# Designing a nanobody against bacteriohemerythrin

Target, bacteriohemerythrin from uncultured Methanospirillum sp.: MYKSSIEMPFIVWDDLYNIGVPAIDEQHKQIVSIANRMLEALMQQKATREIPFILREMGTYADTHFRTEEEYMEKAEFPGLEDHKSLHQEFREKVARFQQKLEANDPSLTAELTIFLTTWVTEHFSMIDHQYVPALKAAGLIT

Starting nanobody (numbered sequentially, not by an antibody scheme): DVQLVESGGGLVQPGGSLRLSCAASESIRINELWAWYRQGPGEQRELVAVILNPRSKFYADSVKGRFTISRDNAKNMVYLLMSNLRPEDTAVYYCNRLFGEPWGQGTQVTVSS

The two are predicted to dock like this:
């Protein structure tokens, strides 16, 4: 058996996190799962082994999720679209910087990645992503 | 900078219990991860317990089942309830946000051998 029989996430999904777009909600659950993997790896002293995989998954999340989110915001004519795209660009630049730190064996990587990832999860879609929800409703893209 | 004041340490016999308190000078944000660390003589500071909320807690294997972390955001307090203490738990205990700085003075826990 290759999976643990104990699934005890640090960050528990809250239905209040749902935007109401199934694709976006699934992608948000993806990044919550990645954050939980990072915290688990930290506490099990496996961070060095896990970080390369975590960074790859963060990149995949960014490629898929930001495109999906920006398409919905564009359809809804959300006035904050460009500001939101800037946050997405910052995420991509941060992932690239973390990859450079990984290659350099930078001792600050584990802490900075953990803080960034948990901050993204706990602040971004609970506050920032909900800003576009009224525009999606007004455009009839969600109920 | 956040000012952190740990308290509640002391001298205790093996098998005893202590409740550590951590007072923060600024509001403890609901989405912040808070932790207790400890540093034994000649050792590096190690992470002991982490809390996000009552349902999201994690413990080092060495203290699992014996220590309980909790938080009271309204009072800006974080707690560590330690039970069934062992001589190996002797250390200075510190609270902080996960990977936070600066550190408080800590509170000494001494379990007689």
């Amino acid at each position: 058996m290759y999976k643990s029989s104990i699934e005890m996430p640090f960050i528990v999904w809250d239905d209040l996190y749902n935007i109401g777009v199934p694709a976006i909600d699934e992608q948000h659950k993806q990044i919550v799962s990645i954050a939980n993997r990072m915290l688990e790896a930290l506490m099990q002293q496996k961070a060095t082994r896990e970080i390369p995989f975590i960074l790859r998954e963060m990149g995949t999340y960014a490629d898929t999720h930001f495109r999906t989110e920006e398409e919905y915001m564009e359809k809804a004519e959300f006035p904050g679209l460009e500001d939101h795209k800037s946050l997405h660009q910052e995420f991509r630049e941060k992932v690239a910087r973390f990859q450079q730190k990984l290659e350099a064996n930078d001792p600050s990587l584990t802490a900075e990645l953990t803080i960034f990832l948990t901050t993204w999860v706990t602040e971004h879609f609970s506050m920032i992503d909900h800003q576009y929800v009224p525009a999606l409703k007004a455009a009839g893209l969600i109920t | 900078d956040v000012q952190l004041v740990e308290s509640g340490g002391g001298l205790v016999q093996p098998g005893g219990s202590l409740r550590l308190s951590c007072a923060a000078s600024e509001s403890i944000r609901i989405n912040e991860l808070w932790a207790w660390y400890r540093q034994g003589p000649g050792e590096q500071r190690e992470l002991v317990a982490v809390i996000l909320n009552p349902r999201s807690k994690f413990y080092a294997d060495s203290v699992k089942g014996r220590f309980t972390i909790s938080r009271d955001n309204a009072k800006n307090m974080v707690y560590l309830l330690m039970s069934n203490l062992r001589p190996e738990d002797t250390a200075v205990y510190y609270c902080n946000r996960l990977f936070g700085e600066p550190w408080g003075q800590g509170t000494q826990v001494t379990v007689s051998s």

Every structure and binding outcome here comes from computation, and none has been measured.

## CDR1 and CDR2 around the target's Phe10

Q: Could p.Ser56Leu, p.Lys57Ile and p.Phe58Asp together boost the binder's affinity for the target?

A: No, they are predicted to reduce it. The binder's Ser56 originally hydrogen-bonds to the backbone of target Phe10, while its Phe58 rests against target Phe10, Glu40 and Met43. The variant cannot be placed reliably. Aspartate may be unwelcome beside hydrophobic and acidic neighbours, but its effect is not isolated.

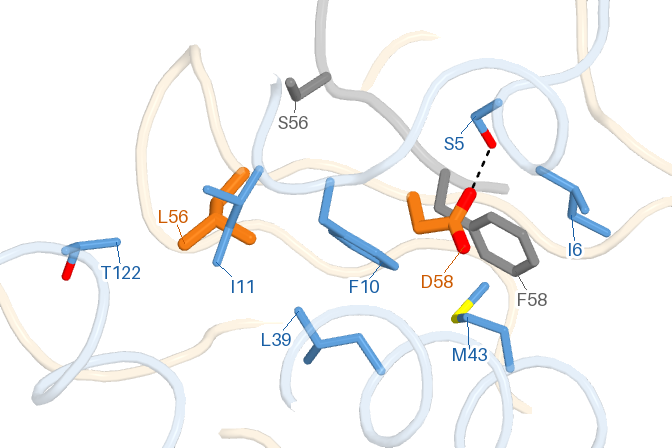
Changes p.Phe58Asp and p.Ser56Leu near target Phe10, Leu39 and Met43, with old side chains gray, new ones orange and target residues blue. Throughout, dashed lines are the polar contacts of just the one model drawn; the description keeps to bonds found in a majority of the models.

Q: If p.Asn31Leu, p.Leu52Phe and p.Phe58Tyr were made, would binding suffer?

A: Yes, predicted binding suffers. In the starting binder, Asn31 hydrogen-bonds to the backbone of target Thr122, and Leu52 touches target Ile11. Leucine's side chain cannot form that bond, and the other changes add bulk. Without a dependable model of the variant, the cause stays open.

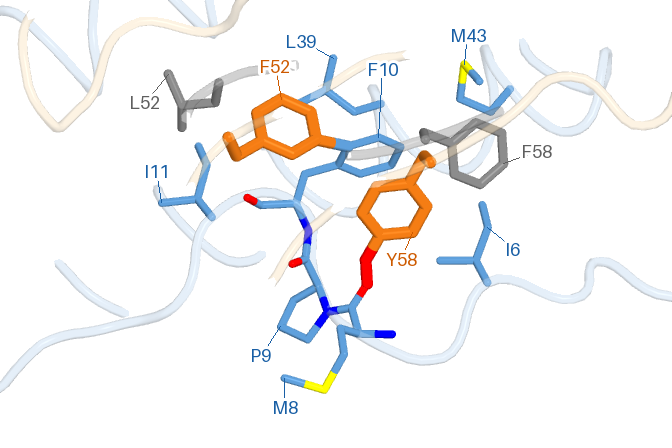
Changes p.Phe58Tyr and p.Leu52Phe near target Phe10, Ile11 and Met43.

Q: How does p.Ser56Thr alter the interaction with the target?

A: The predicted interaction is diminished, so the starting nanobody remains the working design. Threonine keeps a hydroxyl, yet no convincing binding arrangement emerges. Its extra methyl group may crowd the spot where serine meets the backbone of target Phe10.

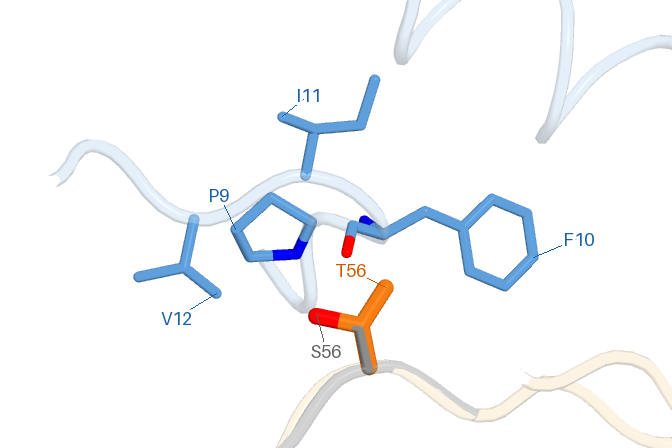
Change p.Ser56Thr, laid onto the earlier design's pose, beside target Pro9, Phe10 and Ile11.

Q: How does the p.Leu33Ile variant stack up against the working design?

A: It comes out ahead in predicted binding and becomes the working design. The binder's Leu33 touches target Thr118, whereas isoleucine also reaches target Phe10, perhaps because branching nearer the backbone fits better here. A salt bridge also appears between binder Arg55 and target Asp14.

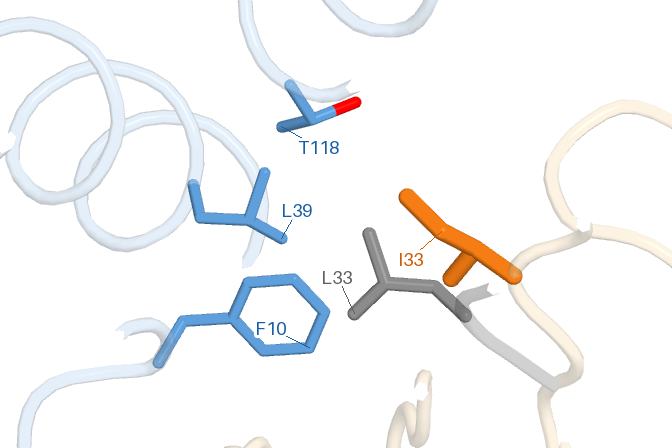
Change p.Leu33Ile with target Phe10, Leu39 and Thr118.

Q: If the binder carried p.Leu52Met, would its binding get stronger?

A: No, it is predicted to weaken sharply. In the working design, Leu52 lies against target Phe10 and Thr122, but the methionine variant has no trustworthy placement. A longer, more flexible side chain may fit poorly among this particular set of binder neighbours.

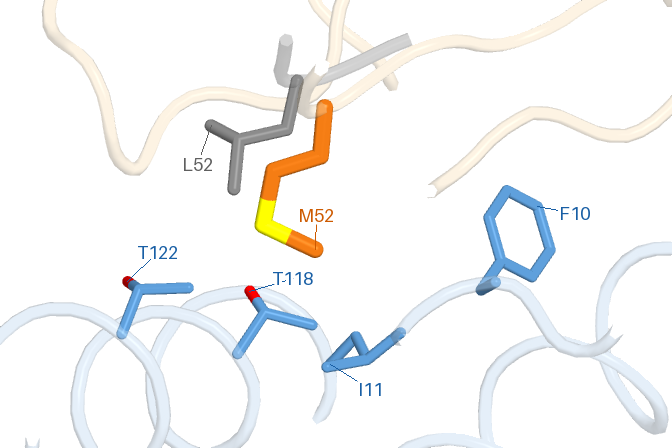
Change p.Leu52Met near target Phe10, Ile11 and Thr122.

Q: What is the likely effect of p.Phe58Leu?

A: A gain in binding is predicted, and the change joins Ile33 in the working design. Leucine keeps the ring's contacts with target Phe10, Leu39, Glu40 and Met43, so a smaller hydrophobic group may simply sit more comfortably. The gain comes although binder Arg55 loses its salt bridge to target Asp14.

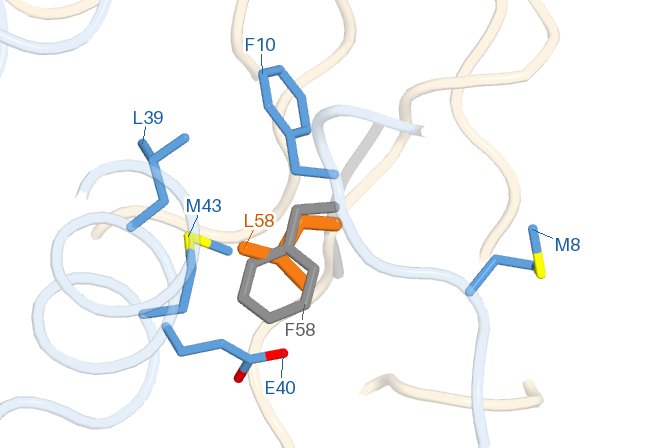
Change p.Phe58Leu among target Phe10, Leu39, Glu40 and Met43.

Q: Could p.Arg29Tyr, p.Ile30Arg and p.Ile33Leu together boost affinity?

A: No, predicted binding stays about level, and the working design stands. Binder positions 29 and 30 make no lasting target contact before or after, and either residue at 33 now touches target Phe10 and Thr118. Shifts elsewhere may offset each other: for example, the binder's Arg55 bridge returns while its Glu46 loses a hydrogen bond to target Gln45.

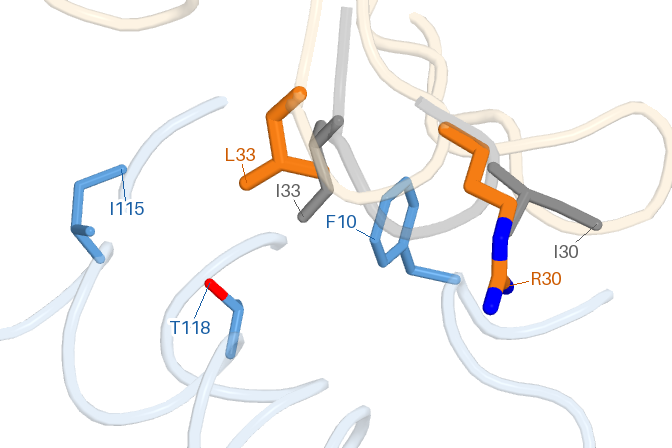
Changes p.Ile33Leu and p.Ile30Arg with target Phe10, Ile115 and Thr118.

Q: If p.Ile51Leu, p.Lys57Ile and p.Leu58Pro were made, would binding suffer?

A: Yes, predicted binding suffers badly. The binder's Pro58 still meets target Phe10 and Met43 but no longer reaches Leu39 or Glu40. The nanobody shifts, and its Ile33 and Val50 lose touch with target Phe10. Proline's short ring and constrained backbone make it a plausible cause, though the other changes may contribute.

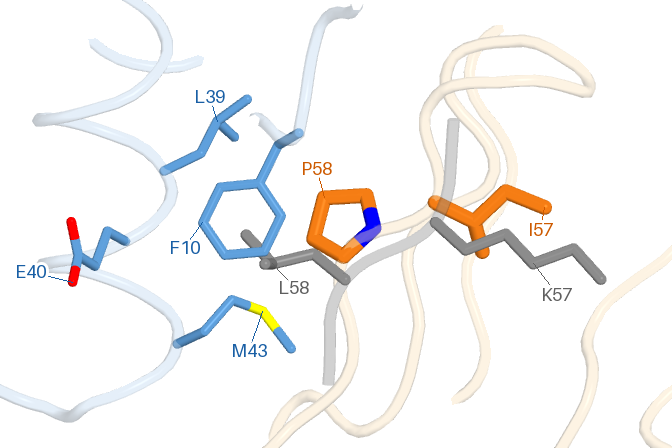
Changes p.Leu58Pro and p.Lys57Ile near target Phe10, Leu39, Glu40 and Met43.

Q: How do p.Ile33Leu, p.Val50Ile and p.Leu52Met together alter the interaction?

A: The predicted interaction is enhanced, and all three enter the working design. Binder positions 33 and 50 keep their partners, with Ile50 bringing more bulk to target Phe10 and Met43. The binder's Met52 reaches target Thr122 as well as Phe10, and its Leu98 picks up target Leu42. Since p.Leu52Met alone fares badly in an earlier design, its fit probably depends on its neighbours. No single change can take the credit.

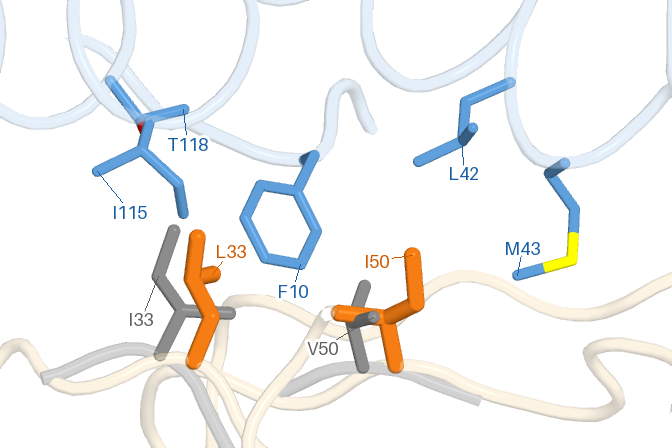
Changes p.Val50Ile and p.Ile33Leu with target Phe10, Leu42, Met43 and Thr118.

## CDR3 and CDR2 along the target's helices and loop

Q: How does the p.Phe99Tyr variant compare with the working design?

A: It falls behind in predicted binding. The binder's Phe99 nestles against target Leu42, Thr110, Ala111, Thr114 and Ile115. Tyrosine loses the Thr110 contact, and binder Lys64 loses a salt bridge with target Glu7. The added hydroxyl may be hard to accommodate on this largely nonpolar helical surface.

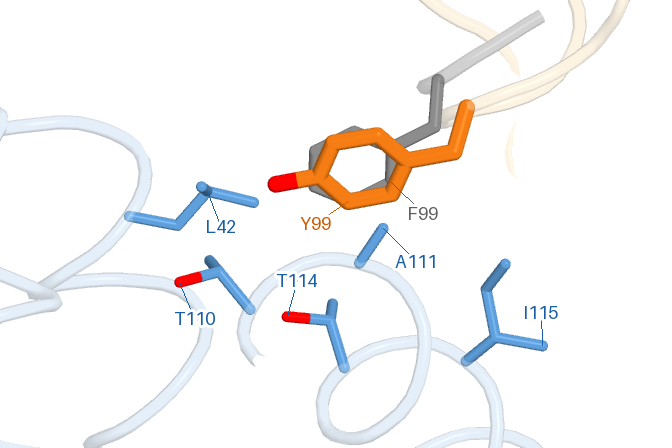
Change p.Phe99Tyr among target Leu42, Thr110, Ala111, Thr114 and Ile115.

Q: If the binder carried p.Ser56Gly, would it bind more strongly?

A: No, binding is expected to weaken instead. Glycine gives up serine's hydrogen bond to the backbone of target Phe10 and only grazes that residue. Taken with the threonine result, this suggests that the position needs both a hydroxyl and a compact shape.

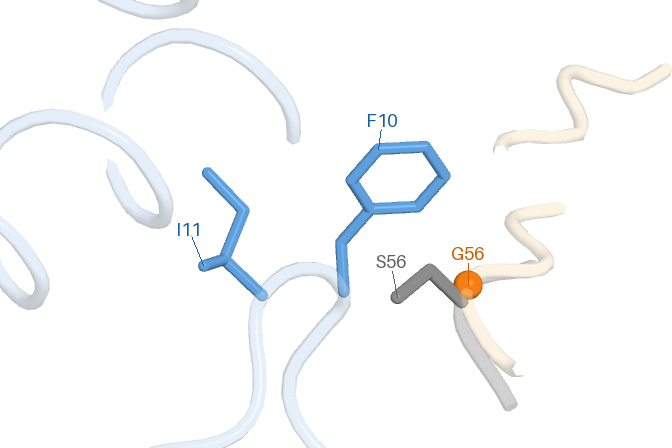
Change p.Ser56Gly beside target Phe10 and Ile11.

Q: What is the likely effect of p.Leu58Lys?

A: A loss in binding is predicted. Lysine forms a salt bridge with target Glu40 and still touches Phe10 and Met43, but lacks leucine's contact with target Leu39. The new charge pair may not repay the lost packing and the cost of drawing charged groups away from water.

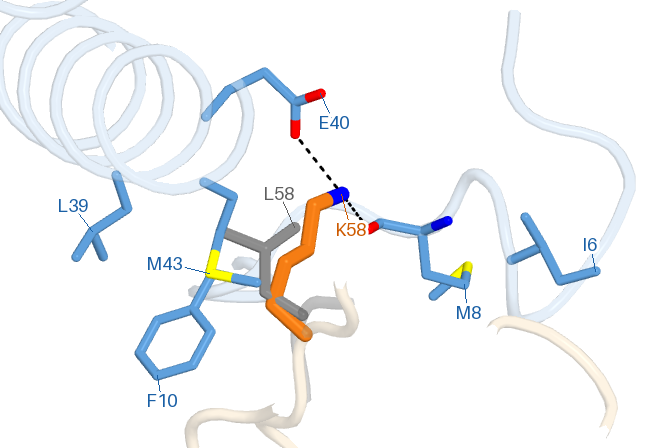
Change p.Leu58Lys with target Phe10, Leu39, Glu40 and Met43.

Q: Could p.Leu98Val boost the binder's affinity?

A: No, it reduces computed binding. The binder's Leu98 leans on target Leu42, which the shorter valine scarcely reaches. Although binder Asn31 gains a contact with target Thr122, that apparently does not make up for the missing length.

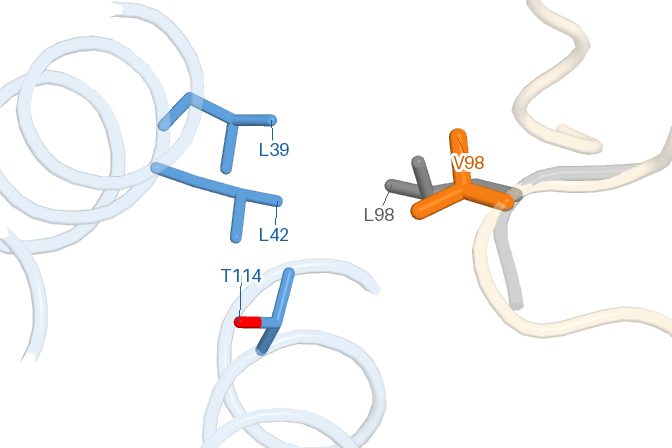
Change p.Leu98Val near target Leu39, Leu42 and Thr114.

Q: If p.Ile51Arg were made, would binding suffer?

A: Yes, modelled binding suffers. Both residues merely brush target Phe10, and binder Arg55 regains its bridge to target Asp14, so the contacts do not explain the loss. This isoleucine usually faces a nanobody's core, where arginine could disturb the support for CDR2.

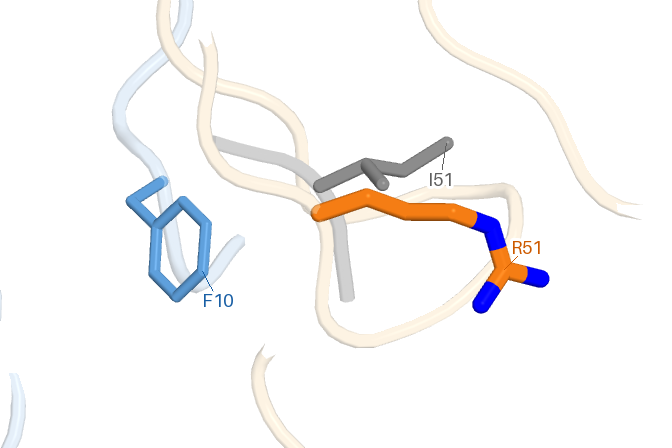
Change p.Ile51Arg with target Phe10.

Q: How do p.Leu33Ile, p.Leu98Asp and p.Phe99Val together alter the interaction?

A: The predicted interaction is greatly diminished, and no reliable complex emerges. Aspartate puts a charge where binder Leu98 meets target Leu42, while valine removes the ring that spans target Leu42 and the helix carrying Thr114. Either could be costly, but the three changes cannot be separated here.

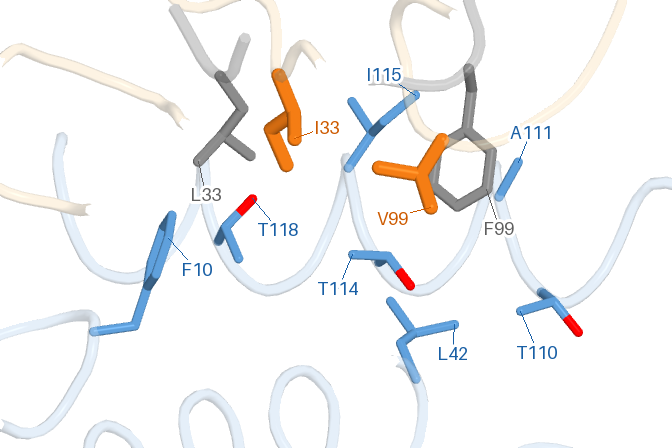
Changes p.Phe99Val and p.Leu33Ile near target Phe10, Leu42, Thr114 and Thr118.

## The rim beside target Met43 and Phe10

Q: How does the p.Tyr59Phe variant stack up against the working design?

A: It is roughly level in predicted binding and is not carried forward. Either ring makes only glancing contact with target Met43, so the tyrosine hydroxyl seems to add little to the interface.

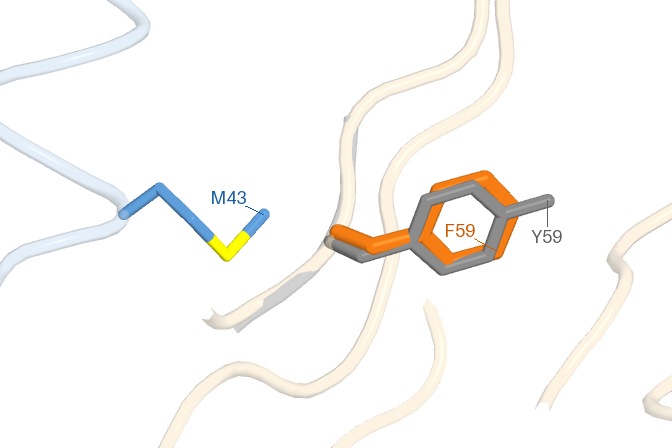
Change p.Tyr59Phe beside target Met43.

Q: If the binder carried p.Tyr59Met, would its binding get stronger?

A: No, predicted binding stays about the same, and tyrosine is kept. Methionine also just skims target Met43, suggesting that no ring is needed here. Elsewhere, binder Arg55 pairs with target Asp14, while binder Phe99 loses contact with target Ile115.

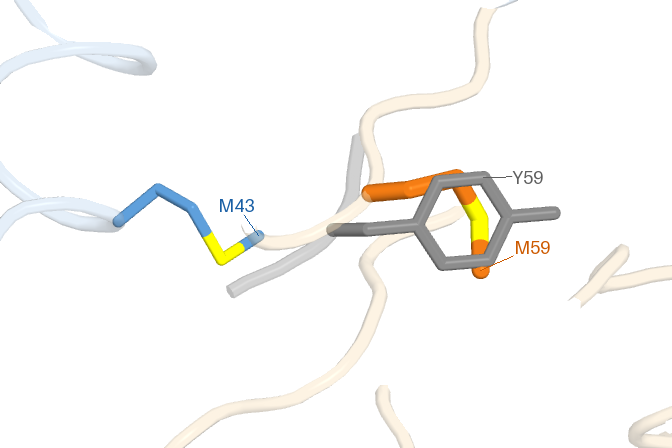
Change p.Tyr59Met beside target Met43.

Q: What is the likely effect of combining p.Leu33Phe, p.Ser56Phe and p.Lys57Ser?

A: A large loss in binding is predicted, and the variant cannot be positioned with confidence. The binder's Leu33 and Ser56 both already touch target Phe10, so two new rings could overcrowd it. Serine's hydrogen-bonding hydroxyl at 56 also disappears. Each change's share is unknown.

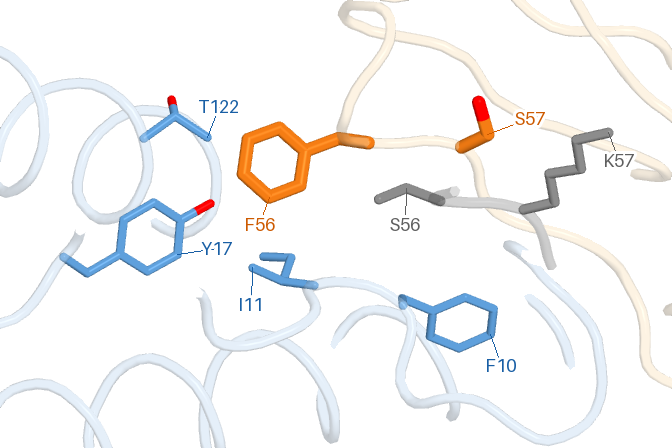
Changes p.Ser56Phe and p.Lys57Ser near target Phe10, Ile11, Tyr17 and Thr122.

## The whole interface

The best design overall carries p.Val50Ile, p.Leu52Met and p.Phe58Leu, with position 33 back at leucine. Its predicted binding is far better than the starting nanobody's, though confidence in the modelled interface is moderate.

Final sequence: DVQLVESGGGLVQPGGSLRLSCAASESIRINELWAWYRQGPGEQRELVAIIMNPRSKLYADSVKGRFTISRDNAKNMVYLLMSNLRPEDTAVYYCNRLFGEPWGQGTQVTVSS

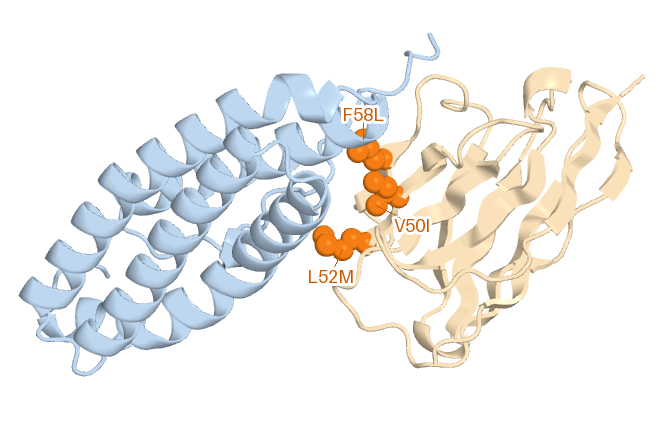
The final complex, with the target pale blue, the binder pale orange and the side chains that differ from the start as orange spheres.

The predictions favor a closely fitted hydrophobic surface around target Phe10 and Met43. The binder supplies it with Leu33, Ile50, Met52 and Leu58, joined by framework Leu47. Leucine is preferred to phenylalanine or lysine at 58, while positions 33, 50 and 52 are best judged as a set. Binder position 56 favors serine, which is small and hydrogen-bonds to the target's backbone. In CDR3, the predictions favor leucine's reach at 98 and phenylalanine's plain ring at 99, both against target Leu42.

Binder position 59 tolerates the hydrophobic replacements tried, and the Arg55 salt bridge comes and goes without tracking the outcome. The predictions argue against putting charge at binder positions 51 or 58, enlarging or removing the side chain at 56, shortening 98, or adding a hydroxyl at 99.